Designing a minibinder against ribosomal protein uS8

The target was uS8, a protein of the small ribosomal subunit, from Candidatus Levybacteria. The site was a patch made largely of loops, edged by helix and strand.

Target sequence: MNYPVGDFLIRIKNAYMAGKKEVVAPSSKNILAISKILEEEGYIKKTKENKEERKIIVELSYSGRIPALSDVKLVSKPSVHEYFGKRKLMRATRAHGISVVTTNKGIMTSKKARSIGVGGELICHIS

The starting binder had 72 residues in three helices: DEDENSKEGKRLRPPFRYLLYQMAKKGLIPGVEDPDDPEEFEKYFEEFKEKYKNASKEEIDKIMEEYYEAIQ

Structure prediction before any mutation:
Amino acid sequence: MNYPVGDFLIRIKNAYMAGKKEVVAPSSKNILAISKILEEEGYIKKTKENKEERKIIVELSYSGRIPALSDVKLVSKPSVHEYFGKRKLMRATRAHGISVVTTNKGIMTSKKARSIGVGGELICHIS
Amino acid sequence: DEDENSKEGKRLRPPFRYLLYQMAKKGLIPGVEDPDDPEEFEKYFEEFKEKYKNASKEEIDKIMEEYYEAIQ
Repeated sequence: MNYPVGDFLIRIKNAYMAGKKEVVAPSSKNILAISKILEEEGYIKKTKENKEERKIIVELSYSGRIPALSDVKLVSKPSVHEYFGKRKLMRATRAHGISVVTTNKGIMTSKKARSIGVGGELICHIS
Repeated sequence: DEDENSKEGKRLRPPFRYLLYQMAKKGLIPGVEDPDDPEEFEKYFEEFKEKYKNASKEEIDKIMEEYYEAIQ
């Protein structure tokens, strides 16, 4: 089963663990959306898009040797799709980090999904 | 330089929030019983932010490095 979003997130996690400065990944609407959320939340430094090559370049962020992103936990899988209503989504939100959801209004953090009153499929937890 | 806000101490970044969580999880922060409780963790995090709101970038970096070492 093809899971480009999960592969992207794991690639980011692995790159941080290896101390790399950047990650190159195939570009898509979903990958770009997630990369921008990571950028806005401070988990990566910058997203650069090369539309001609259909790639993105993700610049990683460190404070000294400390990576900005320490963990990714994938929740959704190709064989498992679980819809989270807004109340269940609130309970799944961790005290630390962010959660990313797919909604009918787009990919967003669980905090934003809660604020606009939508549920969705929980993709991952980032910390 | 940039703007006026870029000259001040920076907001705490995600790695610092994660480090604070790990410190509390390992029992290294007195008075935090359940860091997985969103209300308790947020109160602890806000108290930390208030305590260090005037800290220099250098002071924040030293704290981050100390915590990073402590959780290895």

Its first helix lay against the target's Gly42, Tyr43, Ile66, Ala68 and Ser70 and reached Ala95, His96 and Ser127, while its third helix met target residues Arg65 to Pro67. Every structure and outcome here came from prediction, and binding was never measured. Each variant was made from the current lead, meaning the best design so far, and compared with it. All changes were in the binder.

The first variant combined K7P in helix 1 with K57E in helix 3. Neither lysine had a steady contact with the target. It ranked about level with the starting design, which remained the lead. The new residues also stayed clear of the target, which probably explains the lack of effect.

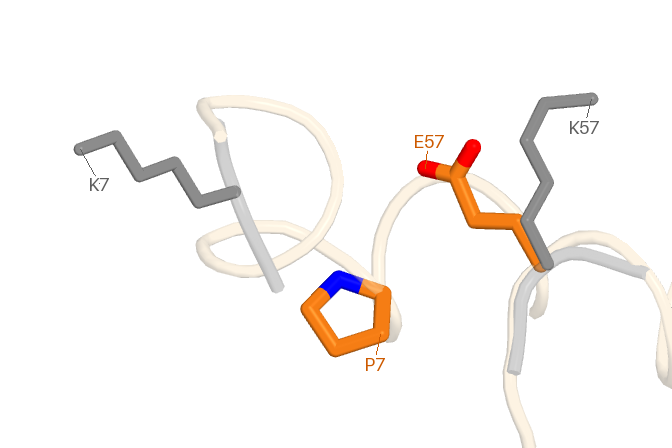
K7P and K57E, with old side chains in gray and new ones in orange; target residues would be blue, but none is close enough to be drawn. The close-ups each come from a single predicted structure, whose polar contacts are dashed; the description keeps to bonds found in a majority of the models.

P15Y replaced a helix 1 proline that rested on the target's Ala68. This variant ranked worse. The model could not place it reliably, so no contacts were available to explain why.

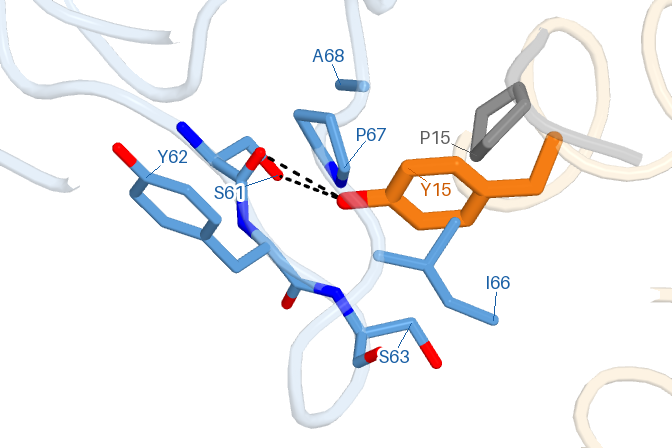
P15Y beside target residues Ser61 to Ser63 and Ile66 to Ala68.

Next came P15A, L19F, E65D and E69Y. Pro15 had touched the target's Ala68 and Leu19 its Ile66, while both helix 3 glutamates formed salt bridges with its Arg65. The variant scored far below the lead, and its placement was uncertain. Disturbing the charge pairs may have hurt, but no single change could be blamed.

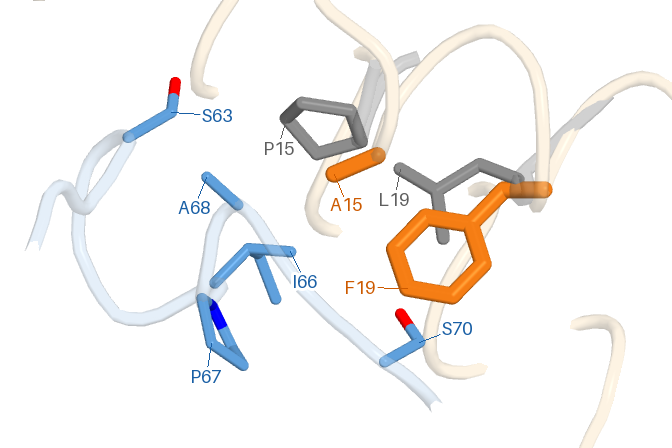
P15A and L19F near the target's Ile66, Pro67 and Ala68.

Another variant combined K7I, P14N, P15Y and P38W. Lys7 had no steady contact, Pro14 lay on the target's Gly42 and Tyr43, Pro15 lay on its Ala68, and Pro38 in helix 2 grazed its Ala95. This design was predicted to bind far more tightly and became the lead.

The binder shifted position. Asn14 hydrogen-bonded to the backbone of the target's Glu41 and Gly42 and packed against its Tyr43 and Ala68. Tyr15 hydrogen-bonded to the target's Ser61 and Tyr62 backbone, and lay along that loop as far as Ala68. The binder's Lys10 gained a salt bridge with the target's Glu41, while Ile7 and Trp38 made only glancing contact. Since P15Y alone had ranked worse, the tyrosine apparently needed one or more of its companion changes.

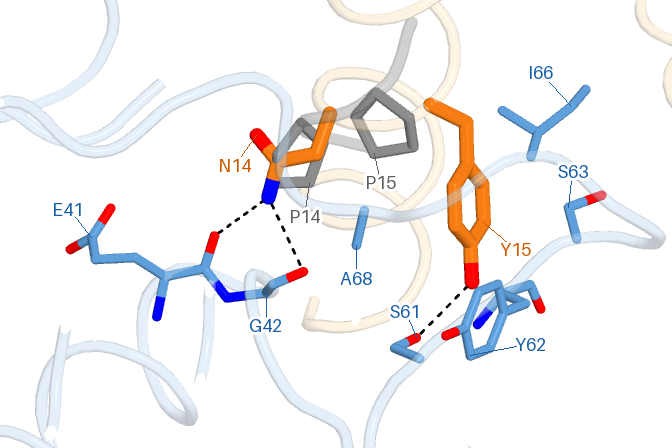
P14N and P15Y with the target's Glu41, Gly42, Ser61, Tyr62, Ile66 and Ala68.

N14M then replaced the asparagine that bonded to the backbone of the target's Glu41 and Gly42. The calculation strongly disfavored it. Methionine still packed on the target's Gly42, Tyr43 and Ala68, but those hydrogen bonds were gone, as was the salt bridge from the binder's Lys10. The exposed backbone there seemed to need a polar partner.

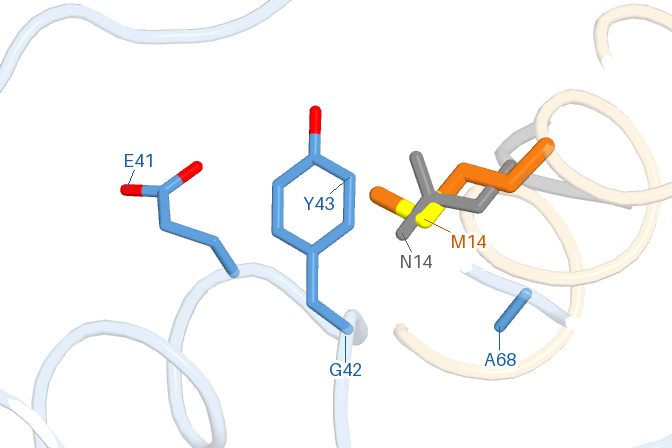
N14M against the target's Glu41, Gly42, Tyr43 and Ala68.

K10M, Y15L, R17E and M64F were tried together. Lys10 had paired with the target's Glu41, Tyr15 had covered its Ser61 to Ala68 loop, Arg17 had contacted its Tyr43 and Ser127, and Met64 had brushed its Ser63 and Ile66. The variant ranked far worse. In a shifted pose, Met10 made no salt bridge and Leu15 reached only the target's Ile66. Glu17 found the target's His96 and Gly97, and Phe64 remained marginal. The losses at positions 10 and 15 were plausible causes, though neither was isolated.

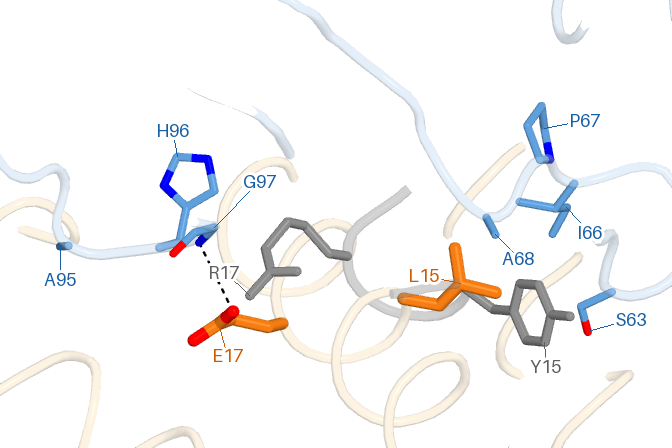
Y15L and R17E with the target's Ile66 to Ala68 and Ala95 to Gly97.

E8D and M64L altered a helix 1 glutamate with no steady contact and the helix 3 methionine that skimmed the target's Ser63 and Ile66. The pair outperformed the lead in silico and was carried forward. Asp8 stayed off the target and Leu64 still only skimmed it, so contacts did not explain the gain.

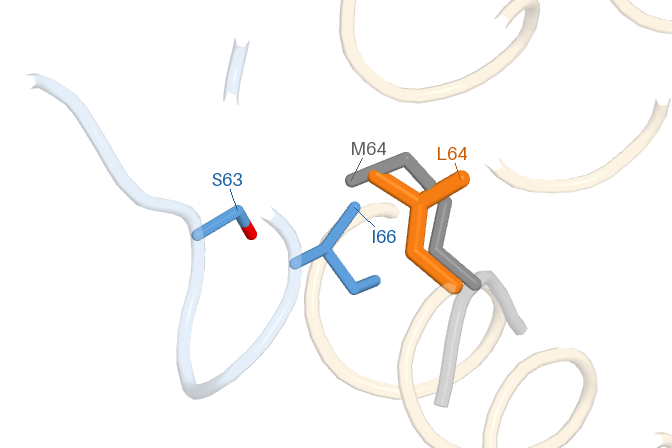
M64L near the target's Ser63 and Ile66.

L20Y changed a helix 1 leucine that had no lasting contact with the target. It scored above the lead and replaced it. Tyr20 made no steady contact either, but the binder's Trp38 now packed on the target's Gly97 and Ser127, while its Arg17 withdrew from the target's His96 and Ser127. The benefit may have come indirectly, from how the helices settled.

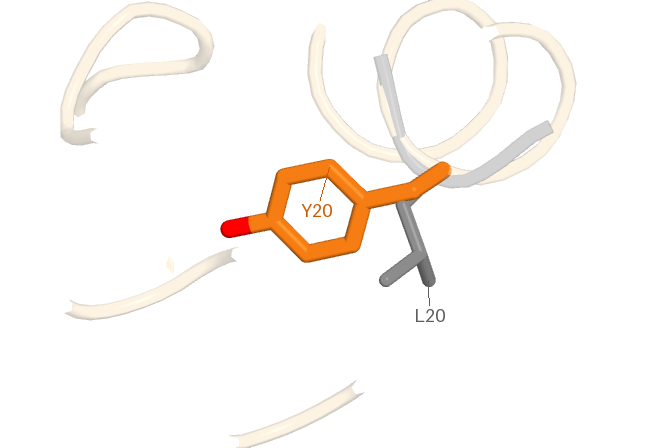
L20Y, with no target residue close enough to be drawn.

Y15P restored the original proline in place of the tyrosine lying along the target's Ser61 to Ala68 loop. Predicted binding was far weaker, and the model found no dependable pose. Proline offers neither a broad ring nor a hydroxyl, and this lead had evidently come to rely on the tyrosine.

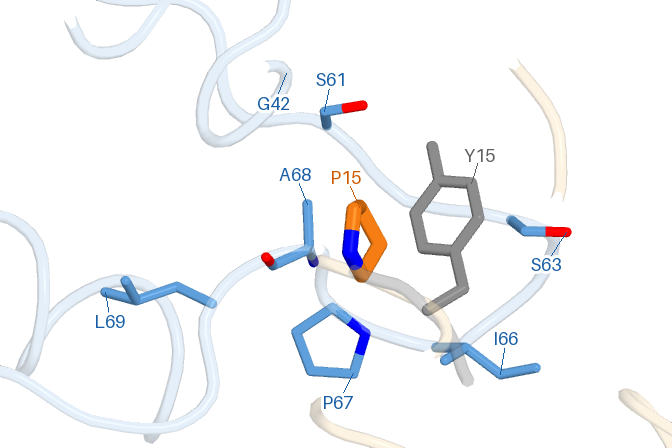
Y15P laid onto the earlier pose, near the target's Ser61, Ser63 and Ile66 to Leu69.

Y15P was also combined with I7P, W38E and K57P. Besides Tyr15 on its loop, these replaced Ile7, which grazed the target's Glu39, Glu40 and Gly42; Trp38, which lay on its Ala95 to Gly97 and Ser127; and Lys57, which had no steady contact. The result ranked far below the lead, without a trustworthy pose. Y15P alone had done likewise, so little could be learned about the others.

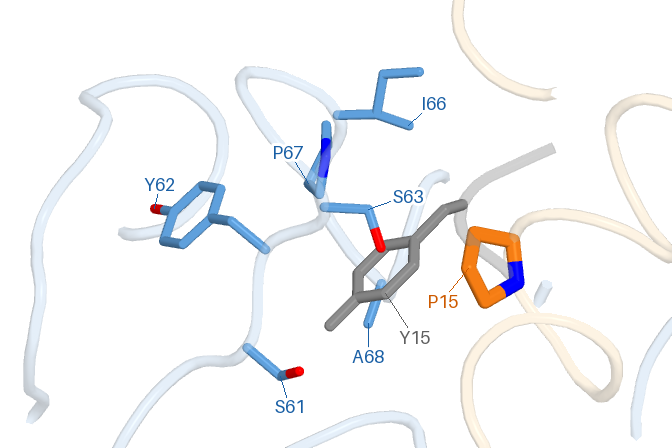
Y15P beside the target's Ser61 to Ser63 and Ile66 to Ala68.

Y18I replaced a helix 1 tyrosine that packed on the target's Ile66 and Pro67 and made a backbone hydrogen bond with its Ser70. It underperformed by a wide margin in silico. Isoleucine touched target residues Pro67 to Ser70 but lost Ile66 and the hydrogen bond, and the binder's Asp36 lost its salt bridge to the target's Lys73. A short, branched side chain probably could not cover this surface as a flat ring did.

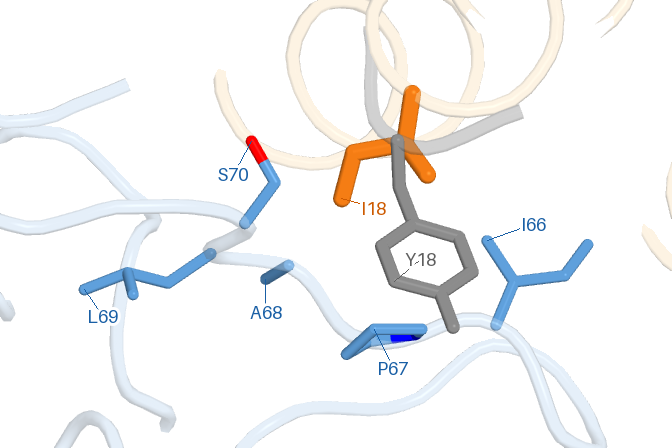
Y18I against target residues Ile66 to Ser70.

N14D and L19E put acids in place of the asparagine bonded to the target's Glu41 and Gly42 backbone and the leucine on its Ile66. The variant was heavily disfavored and could not be placed with confidence. Either change might have been responsible: aspartate lacks the amide's hydrogen-bond donor and would sit near the target's glutamates, while Glu19 would bring charge to a nonpolar contact.

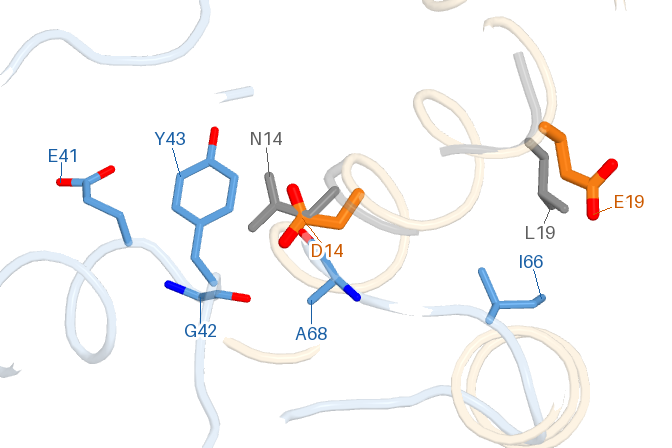
N14D and L19E laid onto the earlier pose, with the target's Glu41 to Tyr43, Ile66 and Ala68.

Y18W and E69D changed the tyrosine on the target's Ile66 and Pro67 and a glutamate paired with its Arg65. The calculation rated the variant about even, and the lead stood. Trp18 kept that packing and the backbone bond with the target's Ser70, and Asp69 kept the salt bridge. Preserving the ring and the charge appeared to be enough.

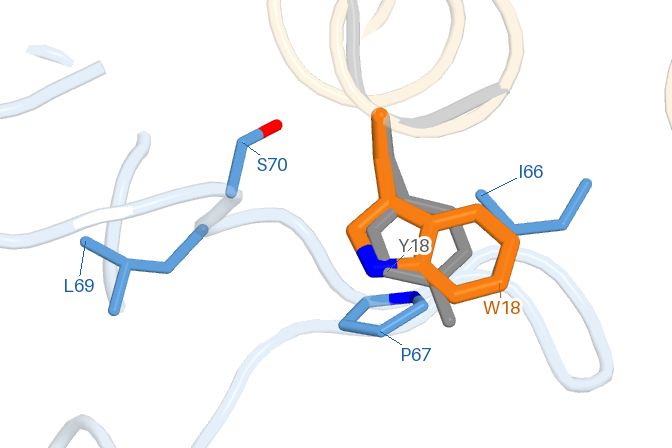
Y18W with the target's Ile66, Pro67, Leu69 and Ser70.

Y68V shortened the helix 3 tyrosine that rested on the target's Arg65 and Ile66. It was predicted to bind more weakly. Valine touched only Ile66, presumably being too short to lie along the arginine.

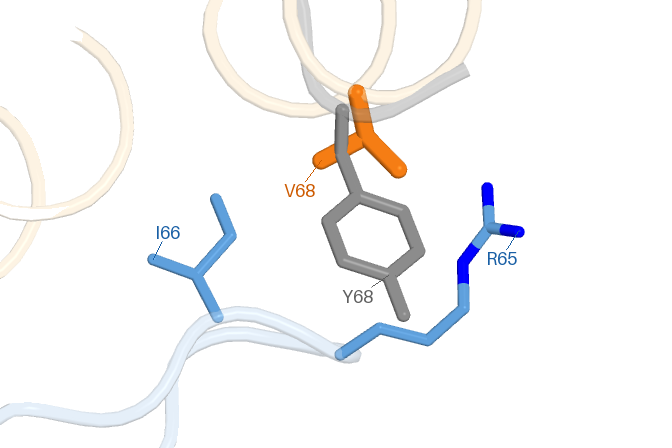
Y68V near the target's Arg65 and Ile66.

R17Y replaced a helix 1 arginine that by now only brushed the target's Ser70 and Ser127. It ranked worse. Tyr17 packed on both and on the target's His96, but the binder's Tyr18 lost its backbone hydrogen bond and its Trp38 came off the target's Gly97. The added ring may have gained its contacts at its neighbors' expense.

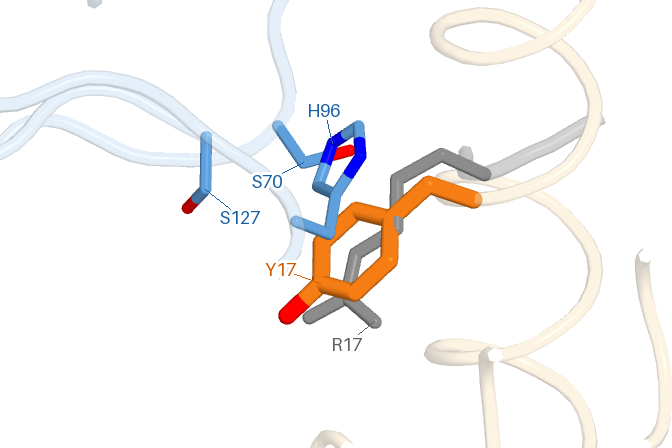
R17Y with the target's Ser70, His96 and Ser127.

Y68I returned to the tyrosine lying on the target's Arg65 and Ile66. This variant scored far below the lead. Like valine, isoleucine held only Ile66, and the distant salt bridge from the binder's Asp36 to the target's Lys73 also disappeared. Nonpolar character alone seemed insufficient here.

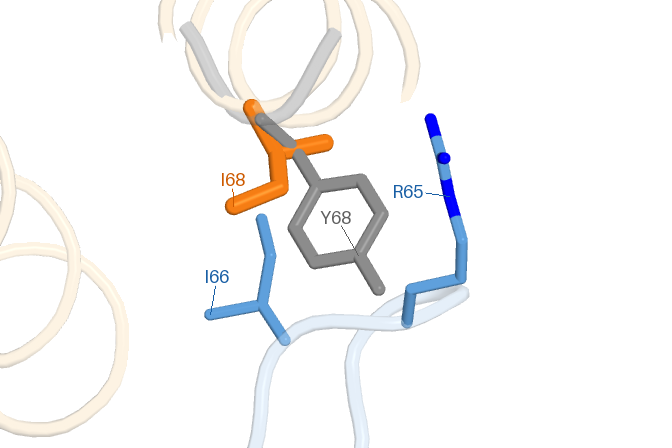
Y68I near the target's Arg65 and Ile66.

Y68D put an acid in place of the same tyrosine, against the target's Arg65 and Ile66. The design was predicted to bind much more weakly. Asp68 formed a salt bridge with Arg65 and still touched Ile66, which suggested that another charge pair was no substitute for the ring's broad packing.

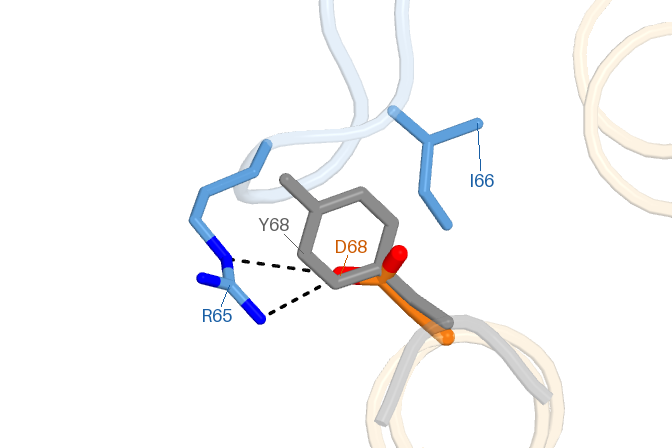
Y68D beside the target's Arg65 and Ile66.

Y15F and Y18D removed the hydroxyl from Tyr15, which had hydrogen-bonded to the target's Ser61 and Tyr62, and the ring from Tyr18, which had covered its Ile66 and Pro67. The pair ranked far worse, with no reliable placement. Losing the ring at position 18 might have sufficed, so the hydroxyl's own value remained unsettled.

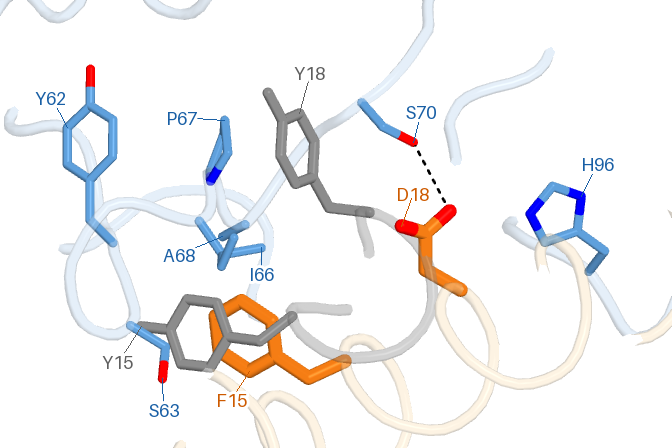
Y15F and Y18D near the target's Tyr62, Ser63, Ile66 to Ala68 and Ser70.

P35E, W38P, L64K and Y68I were made together. Pro35 sat in a loop with no steady contact, Trp38 covered the target's Ala95 to Gly97 and Ser127, Leu64 grazed its Ile66, and Tyr68 lay on its Arg65 and Ile66. The calculation strongly disfavored the combination. Glu35 stayed off the target, Pro38 touched its Arg94 to His96, and Lys64 hydrogen-bonded to its Ser63. Ile68 again missed the target's Arg65, as the binder's Glu69 now did too. Y68I could have accounted for the drop by itself.

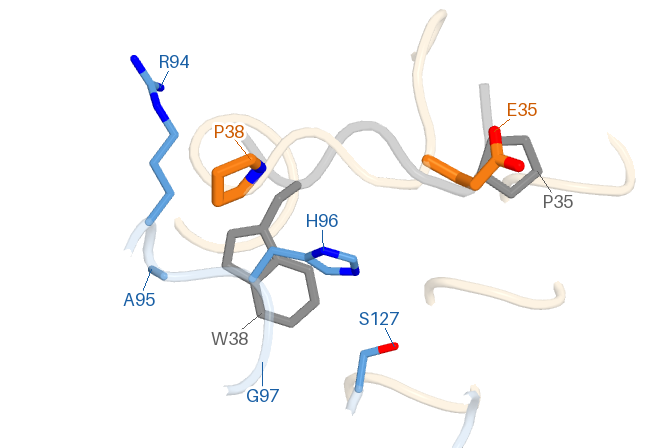
W38P and P35E, with the target's Arg94 to Gly97 and Ser127.

The best design overall was the lead reached with L20Y, carrying K7I, E8D, P14N, P15Y, L20Y, P38W and M64L. It ranked far better than the start and had a confidently predicted interface.

Final sequence: DEDENSIDGKRLRNYFRYLYYQMAKKGLIPGVEDPDDWEEFEKYFEEFKEKYKNASKEEIDKILEEYYEAIQ

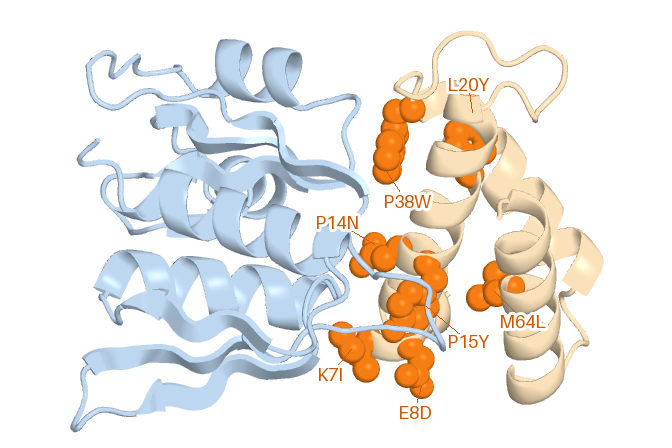
The final complex, with the target pale blue, the binder pale orange and side chains that differ from the start as orange spheres.

For this target, the predictions favored aromatic side chains spread over the Ser61 to Ser70 stretch: tyrosine at binder position 15, tyrosine or tryptophan at 18, and tyrosine at 68. They also favored asparagine at 14, bonding to the target's Glu41 and Gly42 backbone, and Tyr15 helped only in a design that included it. Around this core, the best design had Lys10 paired with the target's Glu41, acids at 65 and 69 facing its Arg65, Leu19 on its Ile66, and Trp38 on its Ala95 to Gly97 and Ser127, although none of these was tested alone.

The predictions argued against methionine at 14, a return to proline at 15, isoleucine at 18, and branched or acidic replacements at 68. They also disfavored tyrosine at 17, where the new contacts came with losses nearby.